# Nanobody variants against a Bacteroidota sorting domain protein

The target is the secretion system C-terminal sorting domain-containing protein from Bacteroidota.

Target sequence (possibly a single domain): MNLNKAIFLVALLTVAHFSYGQFREEGFGHNSPDLIKQVQVYPNPAIEFLSLKFETPQARKVRLTVYNILGNTLEVETEIVDEHEIKLKVKELATGYYFVSVRDEQAGLRGTYKFLKR

Starting nanobody, numbered sequentially along the chain: DVQLVESGGGLVQPGGSLRLSCAASGFTFGLSLMGWFRQAPGKEREFIGAIVVAIGETYYAVSEKGRFTISRDNSKNTLYLQMNSLRPEDTAVYYCAAATSFDVDPFPPESYDYWGQGTLVTVSS

Co-folded model of the target and the binder:
């Protein structure tokens, strides 16, 4: 249940807060970008593909970055399935844990998700 | 056994600085989401900020407006909270928390699986 999170995130967006985000500085101080809401990341563990399913039509608006456990970026082929879904082709990754960062820069939204590749 | 042990709390004057540490063991630190919370007397536990340890991505409560900085040292399995420009309103017990699964949001306390005992910070003249 994420009601408190949704209320908190909406309040932060609508007030134009002085955010404390530590990545890129933009405008009114440090940003604390809202989370991309209701992203389903499956299957976990993943074998050949990892799907990211968005509740809203964000698939063409987001930027994905895949990291290994050392924090190094990896190039992973992606496929936009429709307005609500992106597939990452993870078959060639070695077995282990990885992270996928999802960012919608125009909306100031982001999320980071851990998955196990088998 | 998972352990989170906070240290570095104490009495500090208004305007002062304090650095809290959280020593972590019993889980893979580099695969975790780590957070700082605080609880003042008579108040609910309040989110301060969080870090995705592997990649250094941070999240902060808006109310902290650049006074607090989260960092970590992967080689020491240690999470830090640097607190500057402290005010009497910052008086609280400060807690370190860990989530080993984070397909959940970092803000609510319910997202975290493990908690430290807390370290008291008192800001008073």
């Amino acid at each position: 249940m994420n009601l408190n999170k949704a209320i908190f995130l909406v309040a932060l967006l609508t007030v134009a807060h002085f955010s404390y985000g530590q990545f890129r500085e933009e405008g009114f101080g440090h940003n604390s970008p809202d989370l991309i809401k209701q992203v389903q990341v499956y299957p976990n563990p993943a074998i050949e593909f990892l799907s990211l399913k968005f509740e809203t039509p964000q698939a063409r608006k987001v930027r994905l970055t895949v990291y290994n456990i050392l924090g190094n970026t990896l190039e992973v082929e992606t496929e936009i399935v429709d307005e609500h879904e992106i597939k990452l082709k993870v078959k060639e990754l070695a077995t282990g844990y990885y992270f996928v960062s999802v960012r919608d820069e125009q909306a100031g939204l982001r999320g980071t998700y851990k998955f196990l590749k088998r | 056994d998972v352990q989170l042990v906070e240290s570095g709390g104490g009495l500090v004057q208004p305007g002062g600085s304090l650095r809290l540490s959280c020593a972590a063991s019993g889980f893979t630190f580099g695969l975790s989401l780590m957070g700082w919370f605080r609880q003042a007397p008579g108040k609910e536990r309040e989110f301060i900020g969080a870090i995705v340890v592997a990649i250094g991505e941070t999240y902060y409560a808006v109310s902290e407006k650049g006074r607090f900085t989260i960092s970590r040292d992967n080689s020491k399995n240690t999470l830090y909270l640097q607190m500057n420009s402290l005010r009497p309103e910052d008086t609280a017990v400060y807690y370190c928390a860990a989530a080993t699964s984070f397909d959940v949001d970092p803000f609510p306390p319910e997202s975290y699986d493990y908690w430290g005992q807390g370290t008291l910070v008192t800001v008073s003249s």

All structures and outcomes here are computed predictions that have not been tested experimentally.

## The strand surface around target F99 and K114

The first mutant, A54D/D103V, is a far poorer predicted binder than the starting design. Binder A54 originally rests against target F99, while binder D103 only grazes target Y113. The mutant has no reliable placement on the target. Burying a carboxylate against an aromatic ring is a plausible cost, but the two mutations cannot be judged separately.

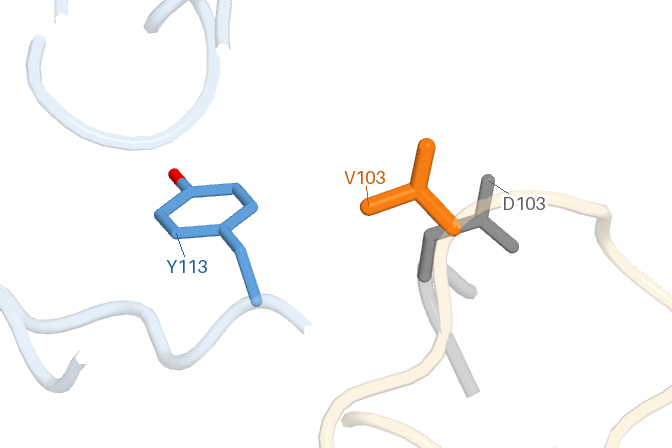
D103V near target Y113, with the old side chain gray, the new one orange and target residues blue. These views use one predicted model apiece and draw its polar contacts as dashes; only those that persist from model to model count as bonds in the text.

T100Y ranks about level with the starting design, which remains the current lead. Although the pose shifts, both residues make a backbone hydrogen bond to target K114. A main-chain interaction may explain why the larger side chain matters little.

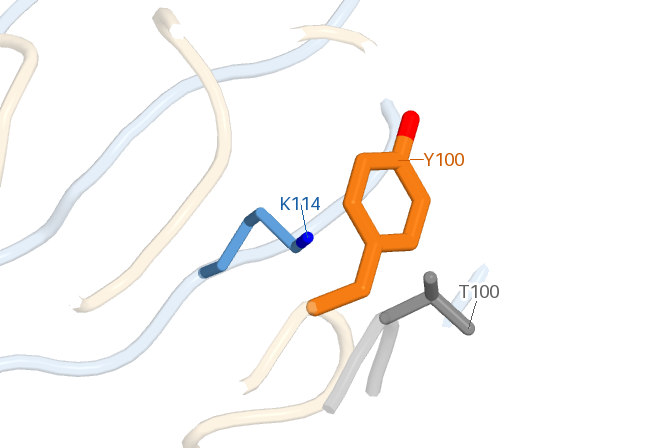
T100Y beside target K114.

F102H comes out far behind in the prediction. The phenylalanine in CDR3 lies against target F99 and K114, whereas the histidine mutant cannot be placed with confidence. A smaller, more polar ring probably makes a weaker partner for an aromatic face and the hydrocarbon stem of lysine.

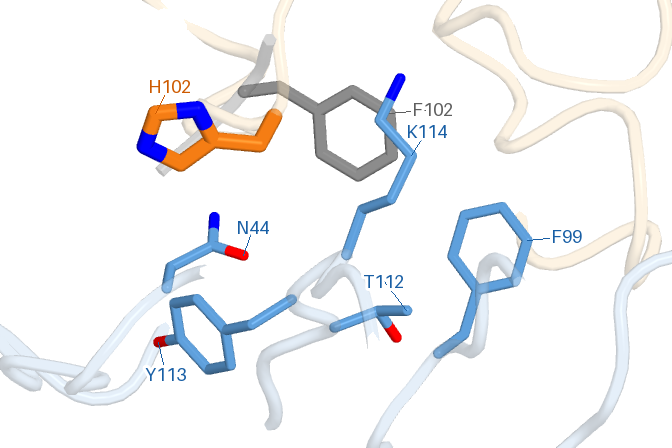
F102H with target N44, F99, T112, Y113 and K114.

In CDR1, L31F ranks far lower than the current lead. The leucine nestles among target I69, Y97 and F99 and makes a backbone hydrogen bond to target K114. Phenylalanine is also hydrophobic yet yields no dependable pose, suggesting that size and shape matter here.

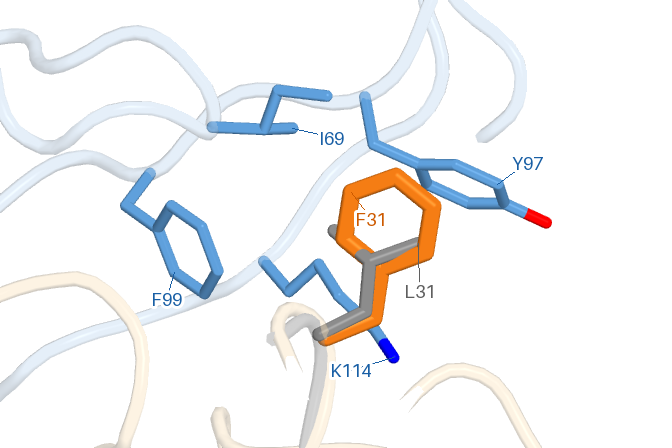
L31F overlaid on the earlier pose, with target I69, Y97, F99 and K114.

F102W leaves the ranking essentially unchanged and is not kept. Tryptophan preserves the contacts with target F99 and K114 and adds target T112, while a shift in pose brings binder P108 against target H30. The position seems to accept a larger hydrophobic ring without profiting from it.

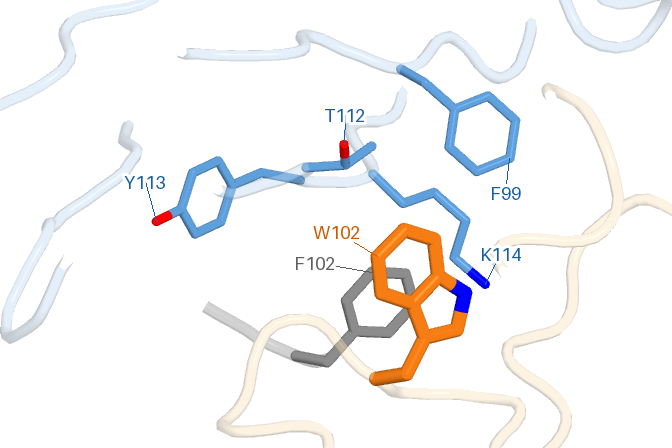
F102W with target F99, T112, Y113 and K114.

## CDR2 along target Y67 and R110

E57W gives a much poorer predicted binder. The glutamate lies along target R110, forms a salt bridge with it and hydrogen bonds to target T112. Tryptophan offers neither the charge nor the acceptor oxygens, which may be why the mutant finds no convincing pose.

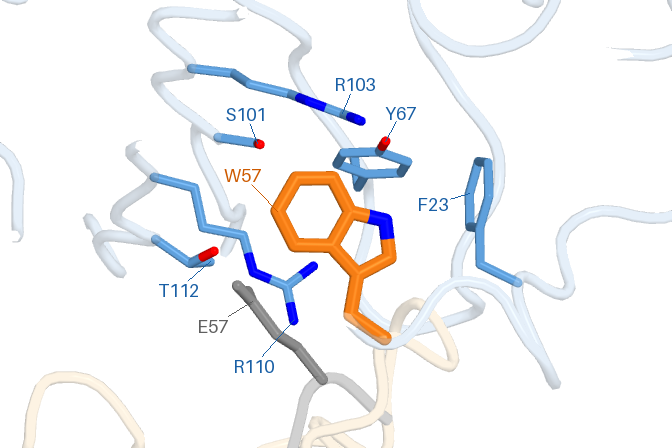
E57W among target Y67, S101, R103, R110 and T112.

With I55Y, the design falls far behind the current lead. The isoleucine packs against target Y67, but the mutant's placement is too uncertain to assign contacts. A long ring with a polar tip may fit poorly where a compact aliphatic group sits.

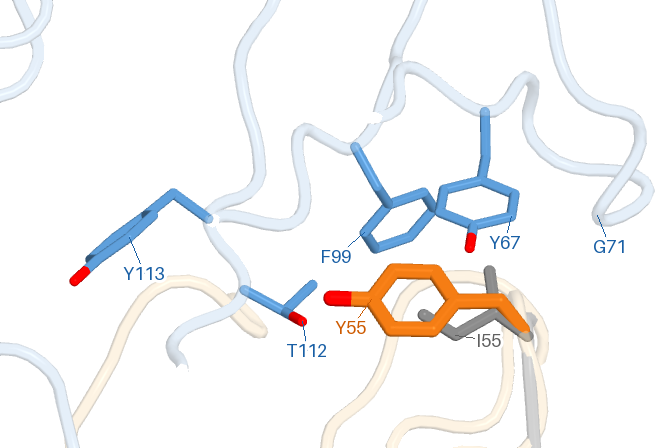
I55Y overlaid on the earlier pose, near target Y67, G71 and F99.

G56R ranks about the same as the current lead and is set aside. The pose moves, but neither glycine nor arginine touches the target consistently, so the added charge apparently finds no partner.

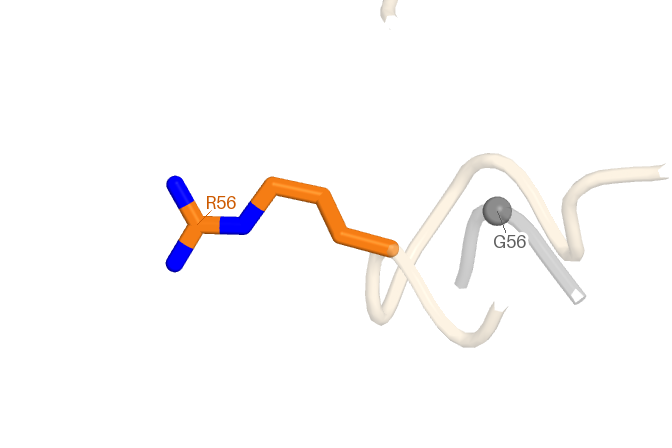
G56R, with no target residue near enough to draw.

The T58Y mutant ranks far lower. The threonine makes a backbone hydrogen bond to target R110, and no trustworthy pose emerges with tyrosine. The contacts do not explain this, since tyrosine has the same backbone groups.

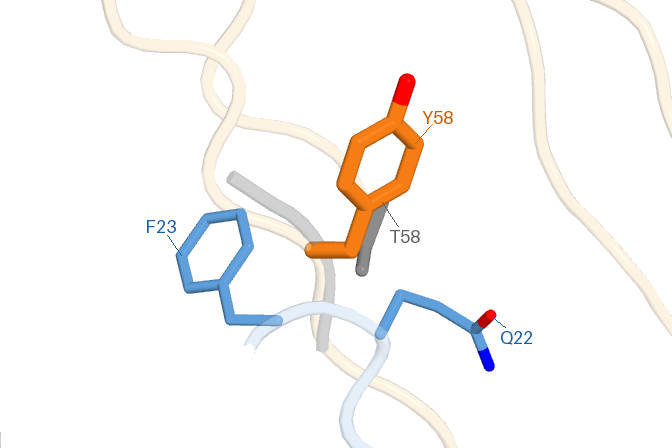
T58Y overlaid on the earlier pose, with target Q22 and F23.

## The three CDRs around target Y97 and F99

V104W comes out far ahead in the prediction and becomes the current lead. Valine makes no lasting target contact, whereas tryptophan reaches target F99 and K114. The pose shifts, and binder F102 gains contacts with target N44 and F115. The broad indole probably covers nonpolar surface beyond valine's reach, and the repositioning of its neighbour may add to the benefit.

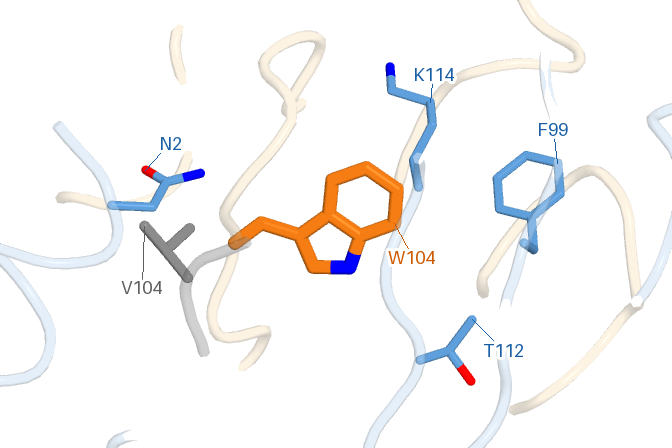
V104W with target N2, F99, T112 and K114, the earlier binder overlaid on the mutant's pose.

On this background, L31W is a far poorer predicted binder. The leucine contacts target I69, Y97, F99 and K114, while the mutant lacks a well-defined pose. Together with L31F, this suggests a space too confined for an aromatic side chain.

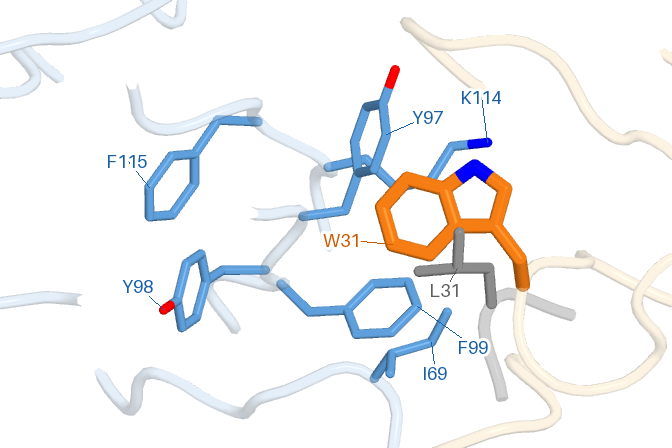
L31W among target I69, Y97, F99 and K114.

L31W/D105F ranks far below the current lead. Besides the leucine, it replaces an aspartate that rests on target L35, and its new contacts cannot be assigned reliably. Because L31W alone causes a large drop, the pair says little about D105F.

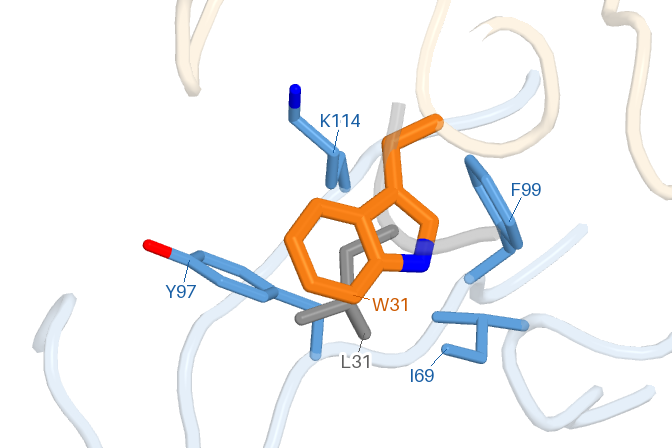
L31W in the double mutant, with target I69, Y97, F99 and K114.

Y59D/F102Y comes out far behind in the prediction. Binder position 59 trades packing against target R110 for a salt bridge with it. Binder Y102 still touches target N44 and K114 but loses Y97, F115 and L116. In the shifted pose, binder E57 gains a hydrogen bond to target S101 but gives up its own bridge to R110, and binder F107 leaves target L35. The new ion pair thus seems merely to replace another while packing is lost, though neither mutation can be blamed alone.

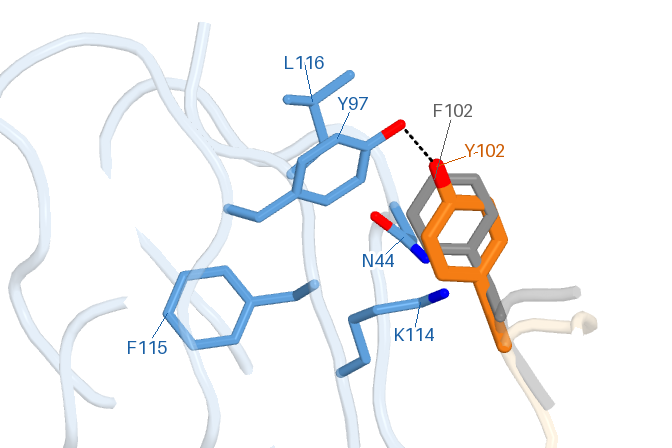
F102Y with target N44, Y97, K114, F115 and L116.

G30Y/V52L also ranks far lower. Binder G30 only brushes target F99, and binder V52 sits against target F99 and T112. Both mutations add bulk near the same ring, and the mutant's position is unresolved. Crowding by either or both is a reasonable inference.

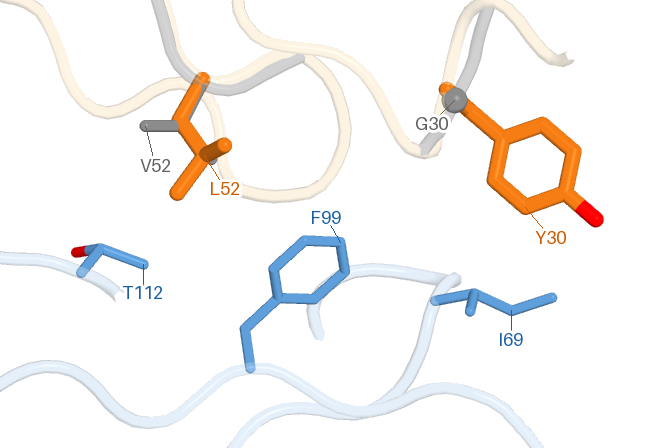
G30Y/V52L overlaid on the earlier pose, with target I69, F99 and T112.

## CDR3 and the target loop from H30 to L35

P108D is a better predicted binder and joins V104W in the current lead. Neither proline nor aspartate holds a steady target contact, but binder E57 gains a salt bridge with target R103. The effect may be indirect, perhaps through release of proline's backbone constraint; local contacts do not account for it.

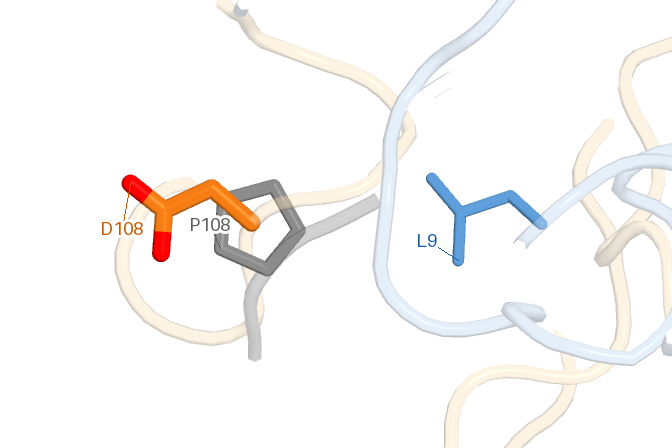
P108D with target L9.

G30E/F107Y ranks higher than the current lead, and both mutations are kept. Binder Y107 retains phenylalanine's contacts with target S32 and L35, extends to target P33 and D34, and hydrogen bonds to D34. Binder E30, like the glycine, only skims target I69 and F99. Elsewhere, binder Y59 meets target L35 and binder D108 meets target H30, while binder L31, I55 and V62 lose contact with target F99, T112 and P33, respectively. The tyrosine hydroxyl plausibly suits this polar loop, but its contribution is not isolated from that of G30E.

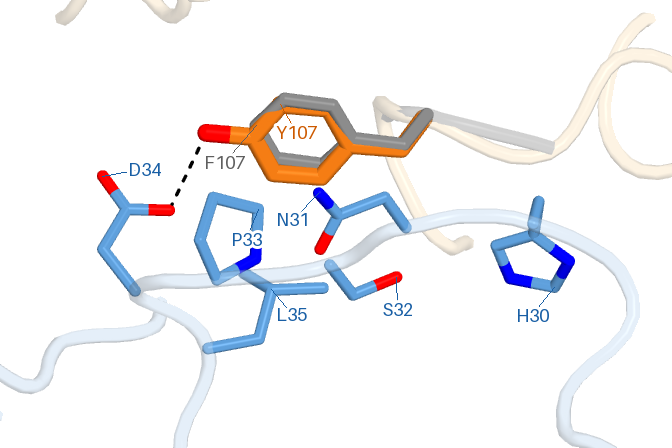
F107Y beside target H30 to L35, the earlier binder overlaid on the mutant's pose.

## The interface as a whole

The best design, G30E/V104W/F107Y/P108D, ranks far above the start and has a confidently predicted interface.

Final sequence: DVQLVESGGGLVQPGGSLRLSCAASGFTFELSLMGWFRQAPGKEREFIGAIVVAIGETYYAVSEKGRFTISRDNSKNTLYLQMNSLRPEDTAVYYCAAATSFDWDPYDPESYDYWGQGTLVTVSS

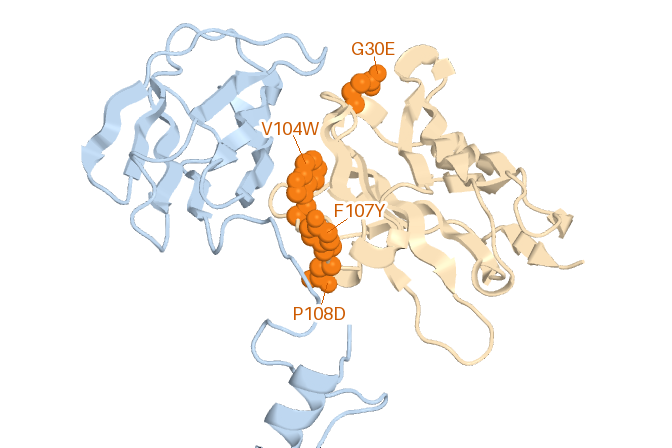
The final complex, with the target pale blue, the binder pale orange and side chains that differ from the start as orange spheres.

The predictions favor hydrophobic coverage of target Y67, I69, Y97, F99 and the stem of K114. In CDR1 and CDR2, this comes from aliphatic side chains at binder L31, V52, A54 and I55. In CDR3, it comes from large rings: tryptophan at 104 and phenylalanine at 102, where tryptophan is also tolerated in the starting design.

Around this core, the favored binder has glutamate at 57 to pair with target R103 and R110, tyrosine at 59 against target L35 and R110, and backbone hydrogen bonds from position 58 to target R110 and from 100 and 101 to target K114. Binder D105, P106, Y107 and D108 meet the target's H30 to L35 loop with a mixture of packing and hydrogen bonds.

The predictions argue against aromatic residues at binder position 31, tyrosine at 55 or 58, tryptophan at 57 and histidine at 102. Aspartate at 54 or 59, leucine at 52 and tyrosine at 102 also warrant caution, although each appears only in a double mutant.